Biochemist: The target is a HIT family protein from Gammaproteobacteria, with this sequence: MTDFSLHPQLEADCHWVGRLENCQILLHHNAGVPWYIVVPETAAGELHEMGMAERADVDWVLDAMARFIKHHHGSERINLGAIGNRVPQLHIHVIGRSEGDPCWPDAVWGHLPEGPAWSEAAIEAIRQQAPVEA

The starting antibody Fv is: VH: QVQLVQSGAEVKKPGSSVKVSCKASGGIFLDYFIHWVRQAPGQGLEWMGIIRPISGRTYYNQRFKGRVTITADESTSTAYMELSSLRSEDTAVYYCARSEYPPPSYNYMDVWGQGTLVTVSS VL: DIVMTQTPLSLSVTPGQPASISCRSSQSIPTNSPFLYLHWYLQKPGQSPQLLIYEISNRASGVPDRFSGSGSGTDFTLKISRVEAEDVGVYYCMQSKLRPYTFGQGTKLEIK

Structure prediction before any mutation:
């Protein structure tokens, strides 16, 4: 666990936001929806493979991120998903959803069109406001 | 309601260790974060570290350089702080305090123990 | 580490008069967040610290409404609108944005 490294595809697709407990927090480049990714620092490939103690910290991180997303972005709903078909490193999507977003009411995975990028100011605001450590 | 009861005062010699206990009651221990804070005589408060009992995950203030070990025993709802290689400047009152899950209460200590005086003298 | 600086360090107040304590952080503390990381504690003589104000401006249970907290960025203030004898003790601000969590030096409040 001390040698944890983030999968290259997640690095390519995301801005790094910070670290919370045992998780790396990422923001997907596509600003069409508030699309965060929580990456537990674990050798487990899927959530059910994690021990109960390790899982408890991840669950807390998911709750904190959901609350942040609703507050910071004004999202009406949170969608959660762990989809390891292309990137097998365990990562959990935490996505803010609202009526009028590009995919409403459907899931964003495989459906979100190319969208705008996050501005540098928006990324910095997220890093300052999110429940992460530098 | 929620209470934290600490072990009694201790007198220790330099170079020894002390282990202070903090027994929780009146809530769900596994939902807590337990902090340890010390106060030298006539001085302010100094945060030492934190444990989450359900996971055993800890974070220590580096000012103590690995002399502090914080543990928890879920079966007895008790947290422990052990400070090793004691020096005279470790003479202080040691407090345990909790913050609770879920957020946003994670960030502040709303219930404190009564404190444990540890005196280090030759 | 985030350094928390309180002023004044000592305060002597006539009963019934207001008091104000300043707390400044060495780094900005977010105030537009569901998680607010600035808190105030009171340690009465001979007692453990007790939570007074959490998340900048919320009074803890049992805390009278003469206590109020405010601030943003690096500057935070605790106010007591009318000081009473029971308010004596040492007041500490604390940040919980980054570990290690840190306290201000304390402000001792006394009655004239």
């Amino acid at each position: 666990m001390t040698d944890f490294s983030l999968h290259p595809q997640l690095e390519a697709d995301c801005h790094w936001v910070g670290r919370l407990e045992n998780c790396q927090i990422l923001l997907h480049h596509n600003a069409g929806v508030p699309w965060y990714i929580v990456v537990p620092e674990t050798a487990a490939g899927e959530l059910h493979e994690m021990g109960m103690a390790e899982r408890a910290d991840v669950d807390w991180v998911l709750d904190a991120m959901a609350r942040f997303i609703k507050h910071h972005h004004g999202s009406e709903r949170i969608n959660l998903g762990a989809i390891g078909n292309r990137v097998p490193q365990l990562h959990i999507h935490v996505i803010g959803r609202s009526e009028g977003d590009p995919c409403w009411p459907d899931a964003v995975w495989g459906h979100l069109p190319e969208g705008p990028a996050w501005s540098e100011a928006a990324i910095e605001a997220i890093r300052q406001q999110a429940p992460v450590e530098a | 309601q929620v209470q934290l009861v600490q072990s009694g005062a201790e007198v220790k010699k330099p170079g020894s260790s002390v282990k202070v206990s903090c027994k929780a009651s009146g809530g769900i221990f596994l939902d807590y974060f337990i902090h340890w804070v010390r106060q030298a005589p006539g001085q302010g408060l100094e945060w030492m570290g934190i444990i989450r009992p359900i996971s055993g995950r800890t974070y220590y203030n580096q000012r103590f350089k690995g002399r502090v070990t914080i543990t928890a025993d879920e079966s007895t709802s008790t947290a422990y702080m052990e400070l090793s290689s004691l020096r005279s400047e470790d003479t202080a009152v040691y407090y345990c305090a909790r913050s609770e899950y879920p957020p946003p209460s994670y960030n502040y200590m709303d219930v404190w123990g009564q404190g444990t005086l540890v005196t280090v003298s030759s | 580490d985030i350094v928390m600086t309180q002023t004044p360090l000592s305060l002597s107040v006539t009963p019934g008069q207001p008091a104000s304590i300043s707390c400044r952080s060495s780094q900005s503390i977010p105030t537009n967040s569901p998680f607010l990381y600035l808190h105030w504690y009171l340690q009465k003589p001979g007692q453990s610290p007790q939570l007074l104000i959490y998340e900048i401006s919320n009074r803890a249970s049992g805390v009278p409404d003469r206590f109020s907290g405010s601030g943003s960025g690096t500057d935070f203030t605790l106010k007591i609108s009318r000081v009473e004898a029971e308010d004596v003790g040492v007041y500490y601000c604390m940040q919980s944005k980054l570990r290690p969590y840190t306290f201000g030096q304390g402000t001792k409040l006394e009655i004239k």

Where does it sit?

Structural biologist: On a helical surface around Trp60, bordered by acidic Glu21 and Asp57 and by the target's C-terminal tail. Every structure and binding effect here is computed, and however plausible, none is measured. HC and LC mark the antibody's heavy and light chains, each numbered sequentially; unmarked residues are the target's.

Biochemist: What does the candidate HC R52I + LC Y37T do?

Structural biologist: It is predicted to weaken binding greatly. HC Arg52, in CDR-H2, forms a salt bridge with Asp57 and a hydrogen bond to the Ala56 backbone, while LC Tyr37 only grazes Ala130 and Pro131. The candidate has no reliable placement. Isoleucine cannot replace those polar contacts, a likely cause, though the two mutations are not separated.

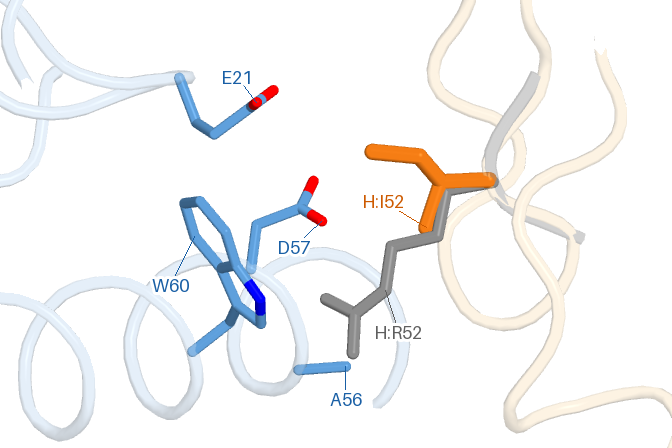
HC R52I is shown near Ala56, Asp57 and Trp60, with the old side chain gray, the new one orange and target residues blue. Only one of the repeated predictions is pictured each time, with dashes for its possible hydrogen bonds; only those that persist from model to model count as bonds in the text.

Biochemist: And LC P30S?

Structural biologist: Predicted binding weakens sharply. LC Pro30, in CDR-L1, rests against Gln129, and with serine no dependable arrangement emerges. Proline restricts the backbone, so it may hold this loop in shape.

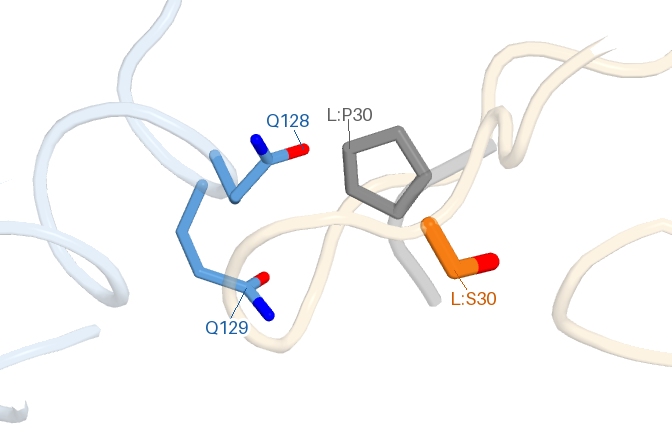
LC P30S is shown with Gln128 and Gln129.

Biochemist: What about HC S55D + HC Y101G?

Structural biologist: The pair is predicted to weaken binding. HC Ser55 touches Ala53 and hydrogen-bonds to Asp57, whereas aspartate puts like charges together. Glycine removes HC Tyr101's packing on Trp60. Neighbouring CDR-H2 residues also lose contacts with Ala56 and Glu21, and new ones elsewhere with Trp60 and His71 apparently fail to compensate.

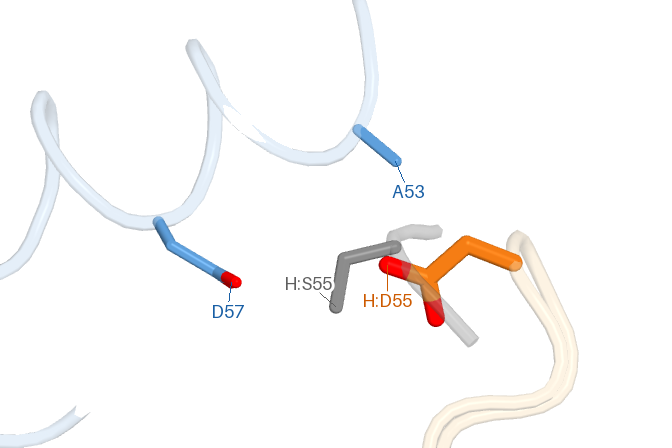
HC S55D is shown with Ala53 and Asp57.

Biochemist: How does LC P30Q fare?

Structural biologist: It is predicted to weaken binding severely. Glutamine replaces the ring lying against Gln129, and the antibody's position becomes uncertain. With short and long polar replacements both faring badly, proline's shape seems to matter.

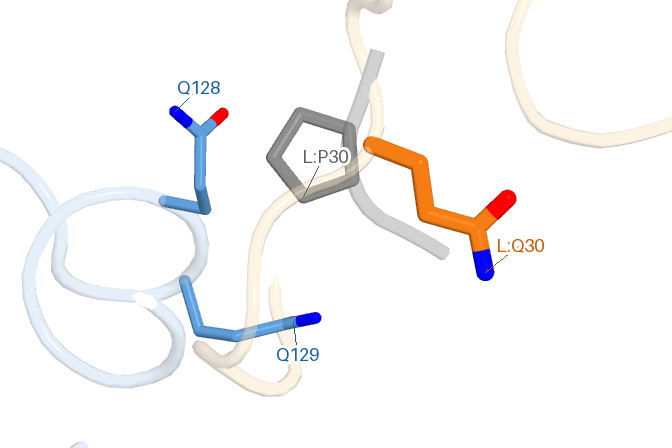
LC P30Q appears beside Gln128 and Gln129.

Biochemist: And HC S55D alone?

Structural biologist: Much weaker binding is predicted, with no trustworthy geometry. Trading a hydrogen bond to Asp57 for repulsion is a plausible reason. The contacts do not settle why the loss is milder alongside HC Y101G.

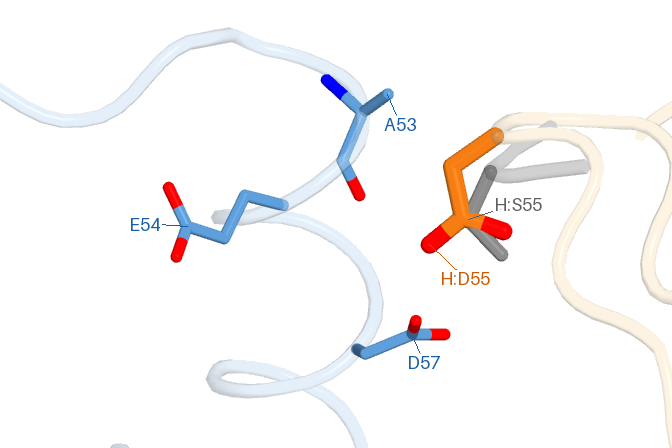
HC S55D appears with Ala53, Glu54 and Asp57.

Biochemist: What happens with LC K97R?

Structural biologist: This mutation is predicted to strengthen binding, and it enters the parent sequence. In CDR-L3, lysine hydrogen-bonds to the Val132 backbone; arginine reaches the Ala130 backbone as well. Its broad guanidinium group keeps the positive charge and offers more donors, which probably suits the tail's carbonyls.

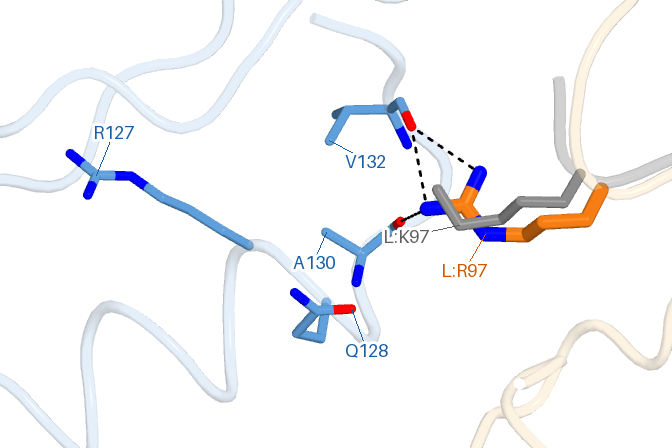
LC K97R is shown with Arg127, Gln128, Ala130 and Val132.

Biochemist: What about HC P102D + LC P34V?

Structural biologist: Together they are predicted to strengthen binding, so both carry forward. LC Val34 keeps proline's packing against Phe68 and His71 and adds a hydrogen bond from its backbone to His71, plausibly through the amide hydrogen that proline lacks. HC Pro102 has no persistent contact, and its replacement sits near Asp63, an apparently unfavorable pairing. Meanwhile, HC Tyr101 loses a hydrogen bond to Asp63 but gains one from its backbone to Trp60, and LC Arg97 reaches the Gln128 backbone. Neither mutation can be credited alone.

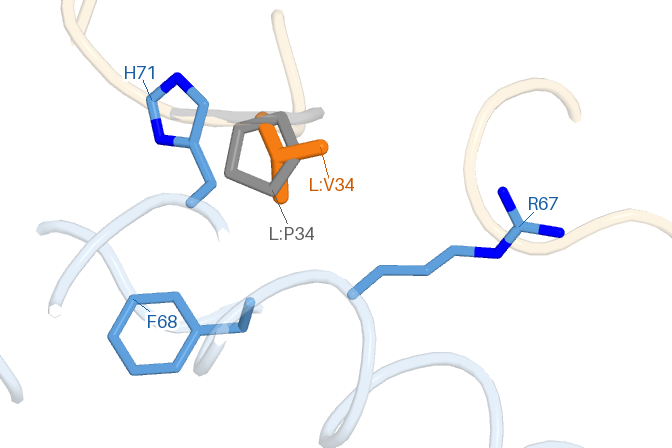
LC P34V is shown with Arg67, Phe68 and His71.

Biochemist: And HC Y101D?

Structural biologist: Predicted binding strengthens, making this candidate the parent sequence. This CDR-H3 position gives up its packing on Trp60 but keeps the backbone hydrogen bond, while HC Arg57 gains contact with Asp57. The aromatic ring seems dispensable here, although the contacts do not clearly explain the gain.

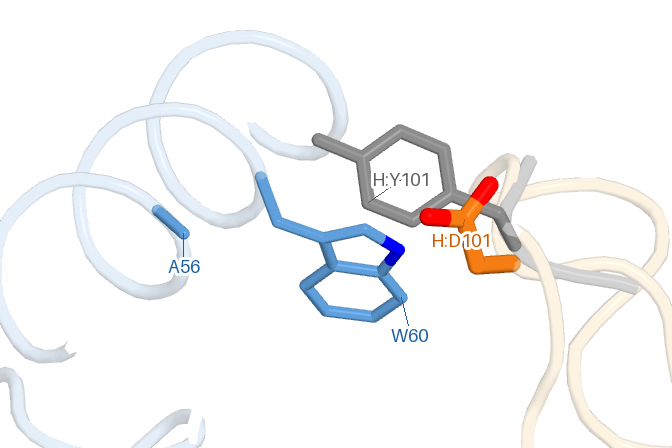
HC Y101D appears beside Ala56 and Trp60.

Biochemist: How does HC R57H fare?

Structural biologist: It is predicted to weaken binding. HC Arg57 forms a salt bridge with Glu21, hydrogen-bonds to its backbone, and lies against Asn22 and Asp57. Histidine still touches and hydrogen-bonds to Glu21 but loses the rest, probably because it is shorter and mostly neutral.

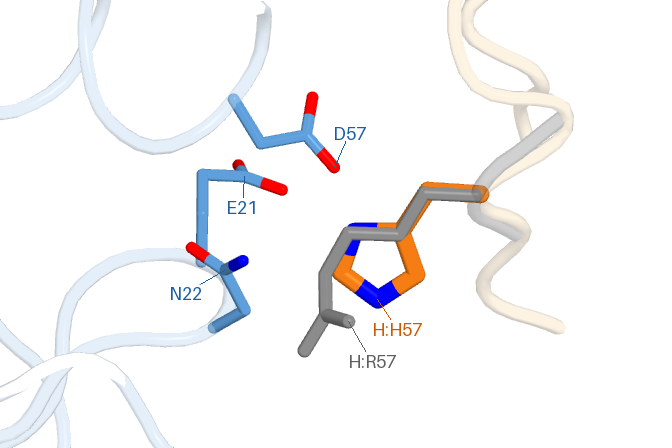
HC R57H is shown with Glu21, Asn22 and Asp57.

Biochemist: What does LC L98T do?

Structural biologist: Predicted binding is essentially unchanged, and the parent sequence stays. Leucine packs against Glu133, while the smaller threonine hardly reaches it, suggesting that this packing contributes little.

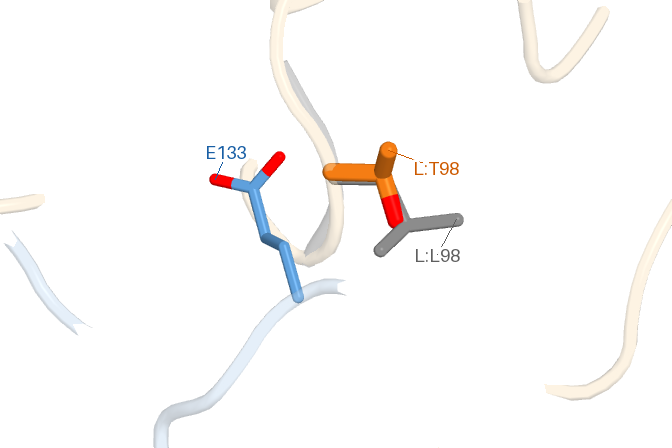
LC L98T appears beside Glu133.

Biochemist: And LC L98H?

Structural biologist: Binding is expected to stay about the same, so leucine remains. Histidine keeps the packing and adds a hydrogen bond to Glu133, but LC Arg99 loses its salt bridge to that residue. The gain and loss may cancel.

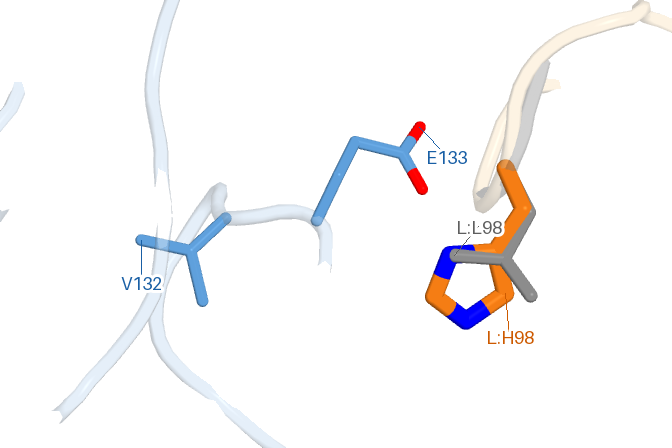
LC L98H is shown with Val132 and Glu133.

Biochemist: What about LC V34W + LC R97I?

Structural biologist: This candidate is predicted to weaken binding greatly. In the parent sequence, LC Val34 contacts His71, and LC Arg97 hydrogen-bonds to the backbone of Arg127, Gln128, Ala130 and Val132. After the mutations, no convincing complex emerges. Isoleucine's side chain cannot donate those bonds, and tryptophan may crowd the helix; either could be responsible.

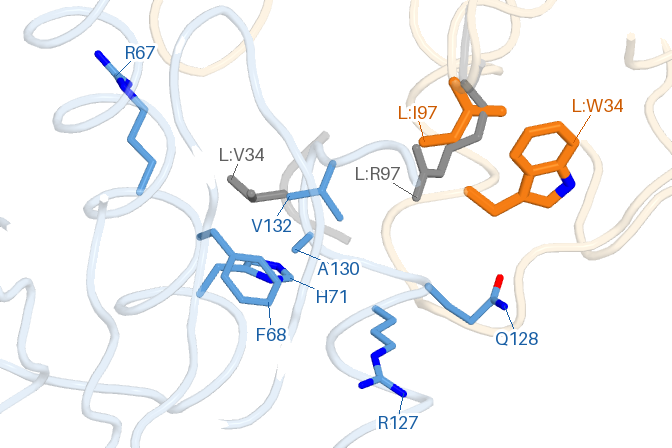
LC V34W + LC R97I is shown with Phe68, His71, Arg127, Gln128, Ala130 and Val132.

Biochemist: What happens with LC R99N?

Structural biologist: The prediction is far weaker binding, with no reliable placement. LC Arg99 forms salt bridges with Glu21 and Glu133, linking separate target loops, and its backbone also bonds to Glu133. Asparagine presumably lacks the reach and charge to span them.

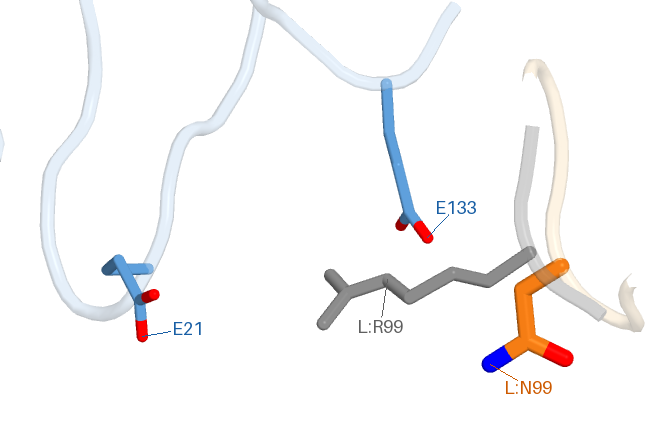
LC R99N appears with Glu21 and Glu133.

Biochemist: And HC S55R + LC Y37M?

Structural biologist: These are predicted to weaken binding severely, leaving the geometry uncertain. Arginine might seem a good partner for Asp57, but it may not fit where serine sits against Ala53. However, LC Tyr37 could support the surrounding loops despite merely brushing the tail, and both candidates that replace it fare badly. The cause remains unresolved.

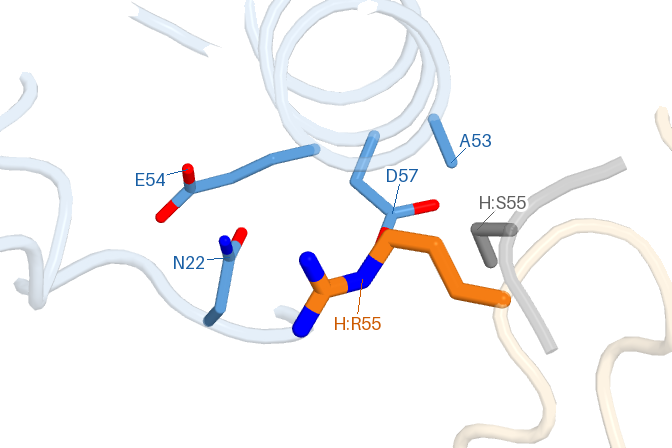
HC S55R is shown with Asn22, Ala53, Glu54 and Asp57.

Biochemist: How does LC F35L + LC R97T fare?

Structural biologist: Predicted binding weakens sharply, and the antibody cannot be placed with confidence. LC Phe35 normally nestles against Ala64, Phe68 and Pro131, between helix and tail. Leucine may fill that space less well, and threonine is probably too short to reproduce arginine's bonds along the tail. Their separate effects are unknown.

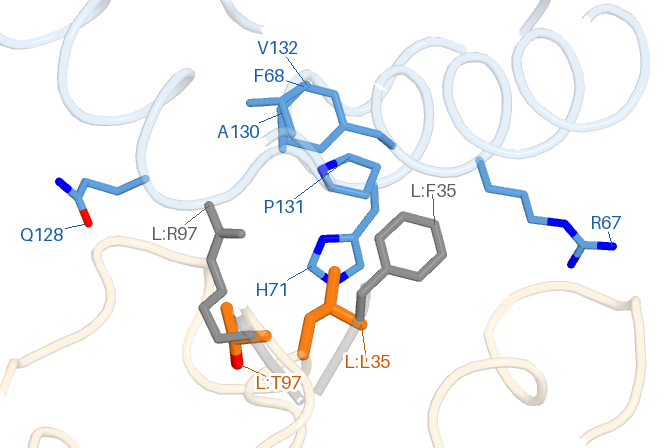
LC F35L + LC R97T is shown with Phe68, Gln128, Ala130, Pro131 and Val132.

Biochemist: What does HC P103N do?

Structural biologist: It is predicted to weaken binding. HC Pro103 lies against Trp60, Asp63 and Ala64, whereas asparagine only skims Trp60 and Arg67. HC Pro104 picks up packing on Trp60 and Ala64, and LC Phe35 trades Phe68 for Arg67. A compact nonpolar ring seems better suited to this patch than a polar amide.

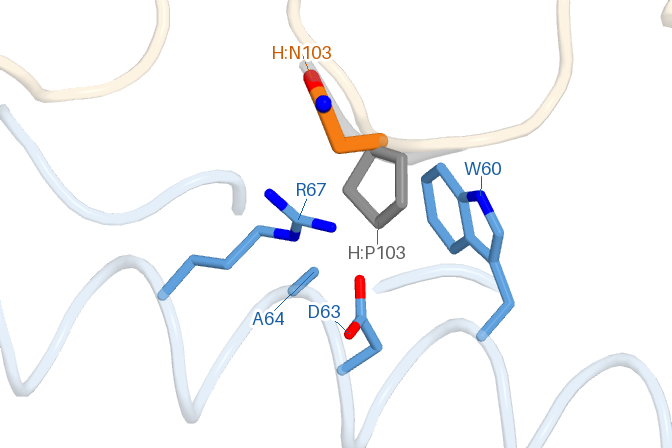
HC P103N appears with Trp60, Asp63, Ala64 and Arg67.

Biochemist: Which candidate is best overall?

Structural biologist: The one carrying HC Y101D + HC P102D + LC P34V + LC K97R. It is predicted to bind far more strongly than the start, with a confidently modelled interface. Its sequence is: VH: QVQLVQSGAEVKKPGSSVKVSCKASGGIFLDYFIHWVRQAPGQGLEWMGIIRPISGRTYYNQRFKGRVTITADESTSTAYMELSSLRSEDTAVYYCARSEDDPPSYNYMDVWGQGTLVTVSS VL: DIVMTQTPLSLSVTPGQPASISCRSSQSIPTNSVFLYLHWYLQKPGQSPQLLIYEISNRASGVPDRFSGSGSGTDFTLKISRVEAEDVGVYYCMQSRLRPYTFGQGTKLEIK

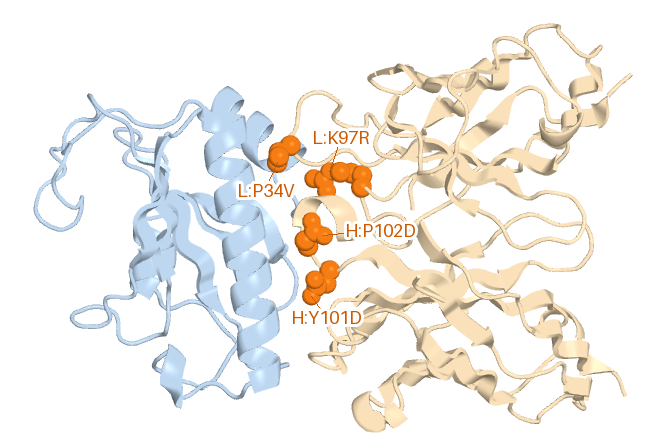
The whole final complex shows the target in pale blue and the antibody in pale orange, with side chains that differ from the start as orange spheres.

Biochemist: So what does this target want from a binder?

Structural biologist: The predictions favor long, positive hydrogen-bond donors at its loops and acidic residues: LC Arg97 along the tail backbone, LC Arg99 between Glu21 and Glu133, HC Arg57 at Glu21, and probably HC Arg52 at Asp57. On the helix they favor nonpolar rings, with HC Pro103 joining HC Phe33 and HC Tyr106 around Trp60, and LC Phe35 near Phe68, though only the proline's contribution is isolated.

They also favor keeping rigid LC Pro30 and small, neutral HC Ser55. Aspartate is preferred to tyrosine at HC position 101, while LC Val34 and HC Asp102 are supported only as a pair. LC position 98 tolerates threonine or histidine. The predictions argue against placing an acid beside Asp57, shortening the interface arginines, or exchanging LC Pro30 or HC Pro103 for polar residues.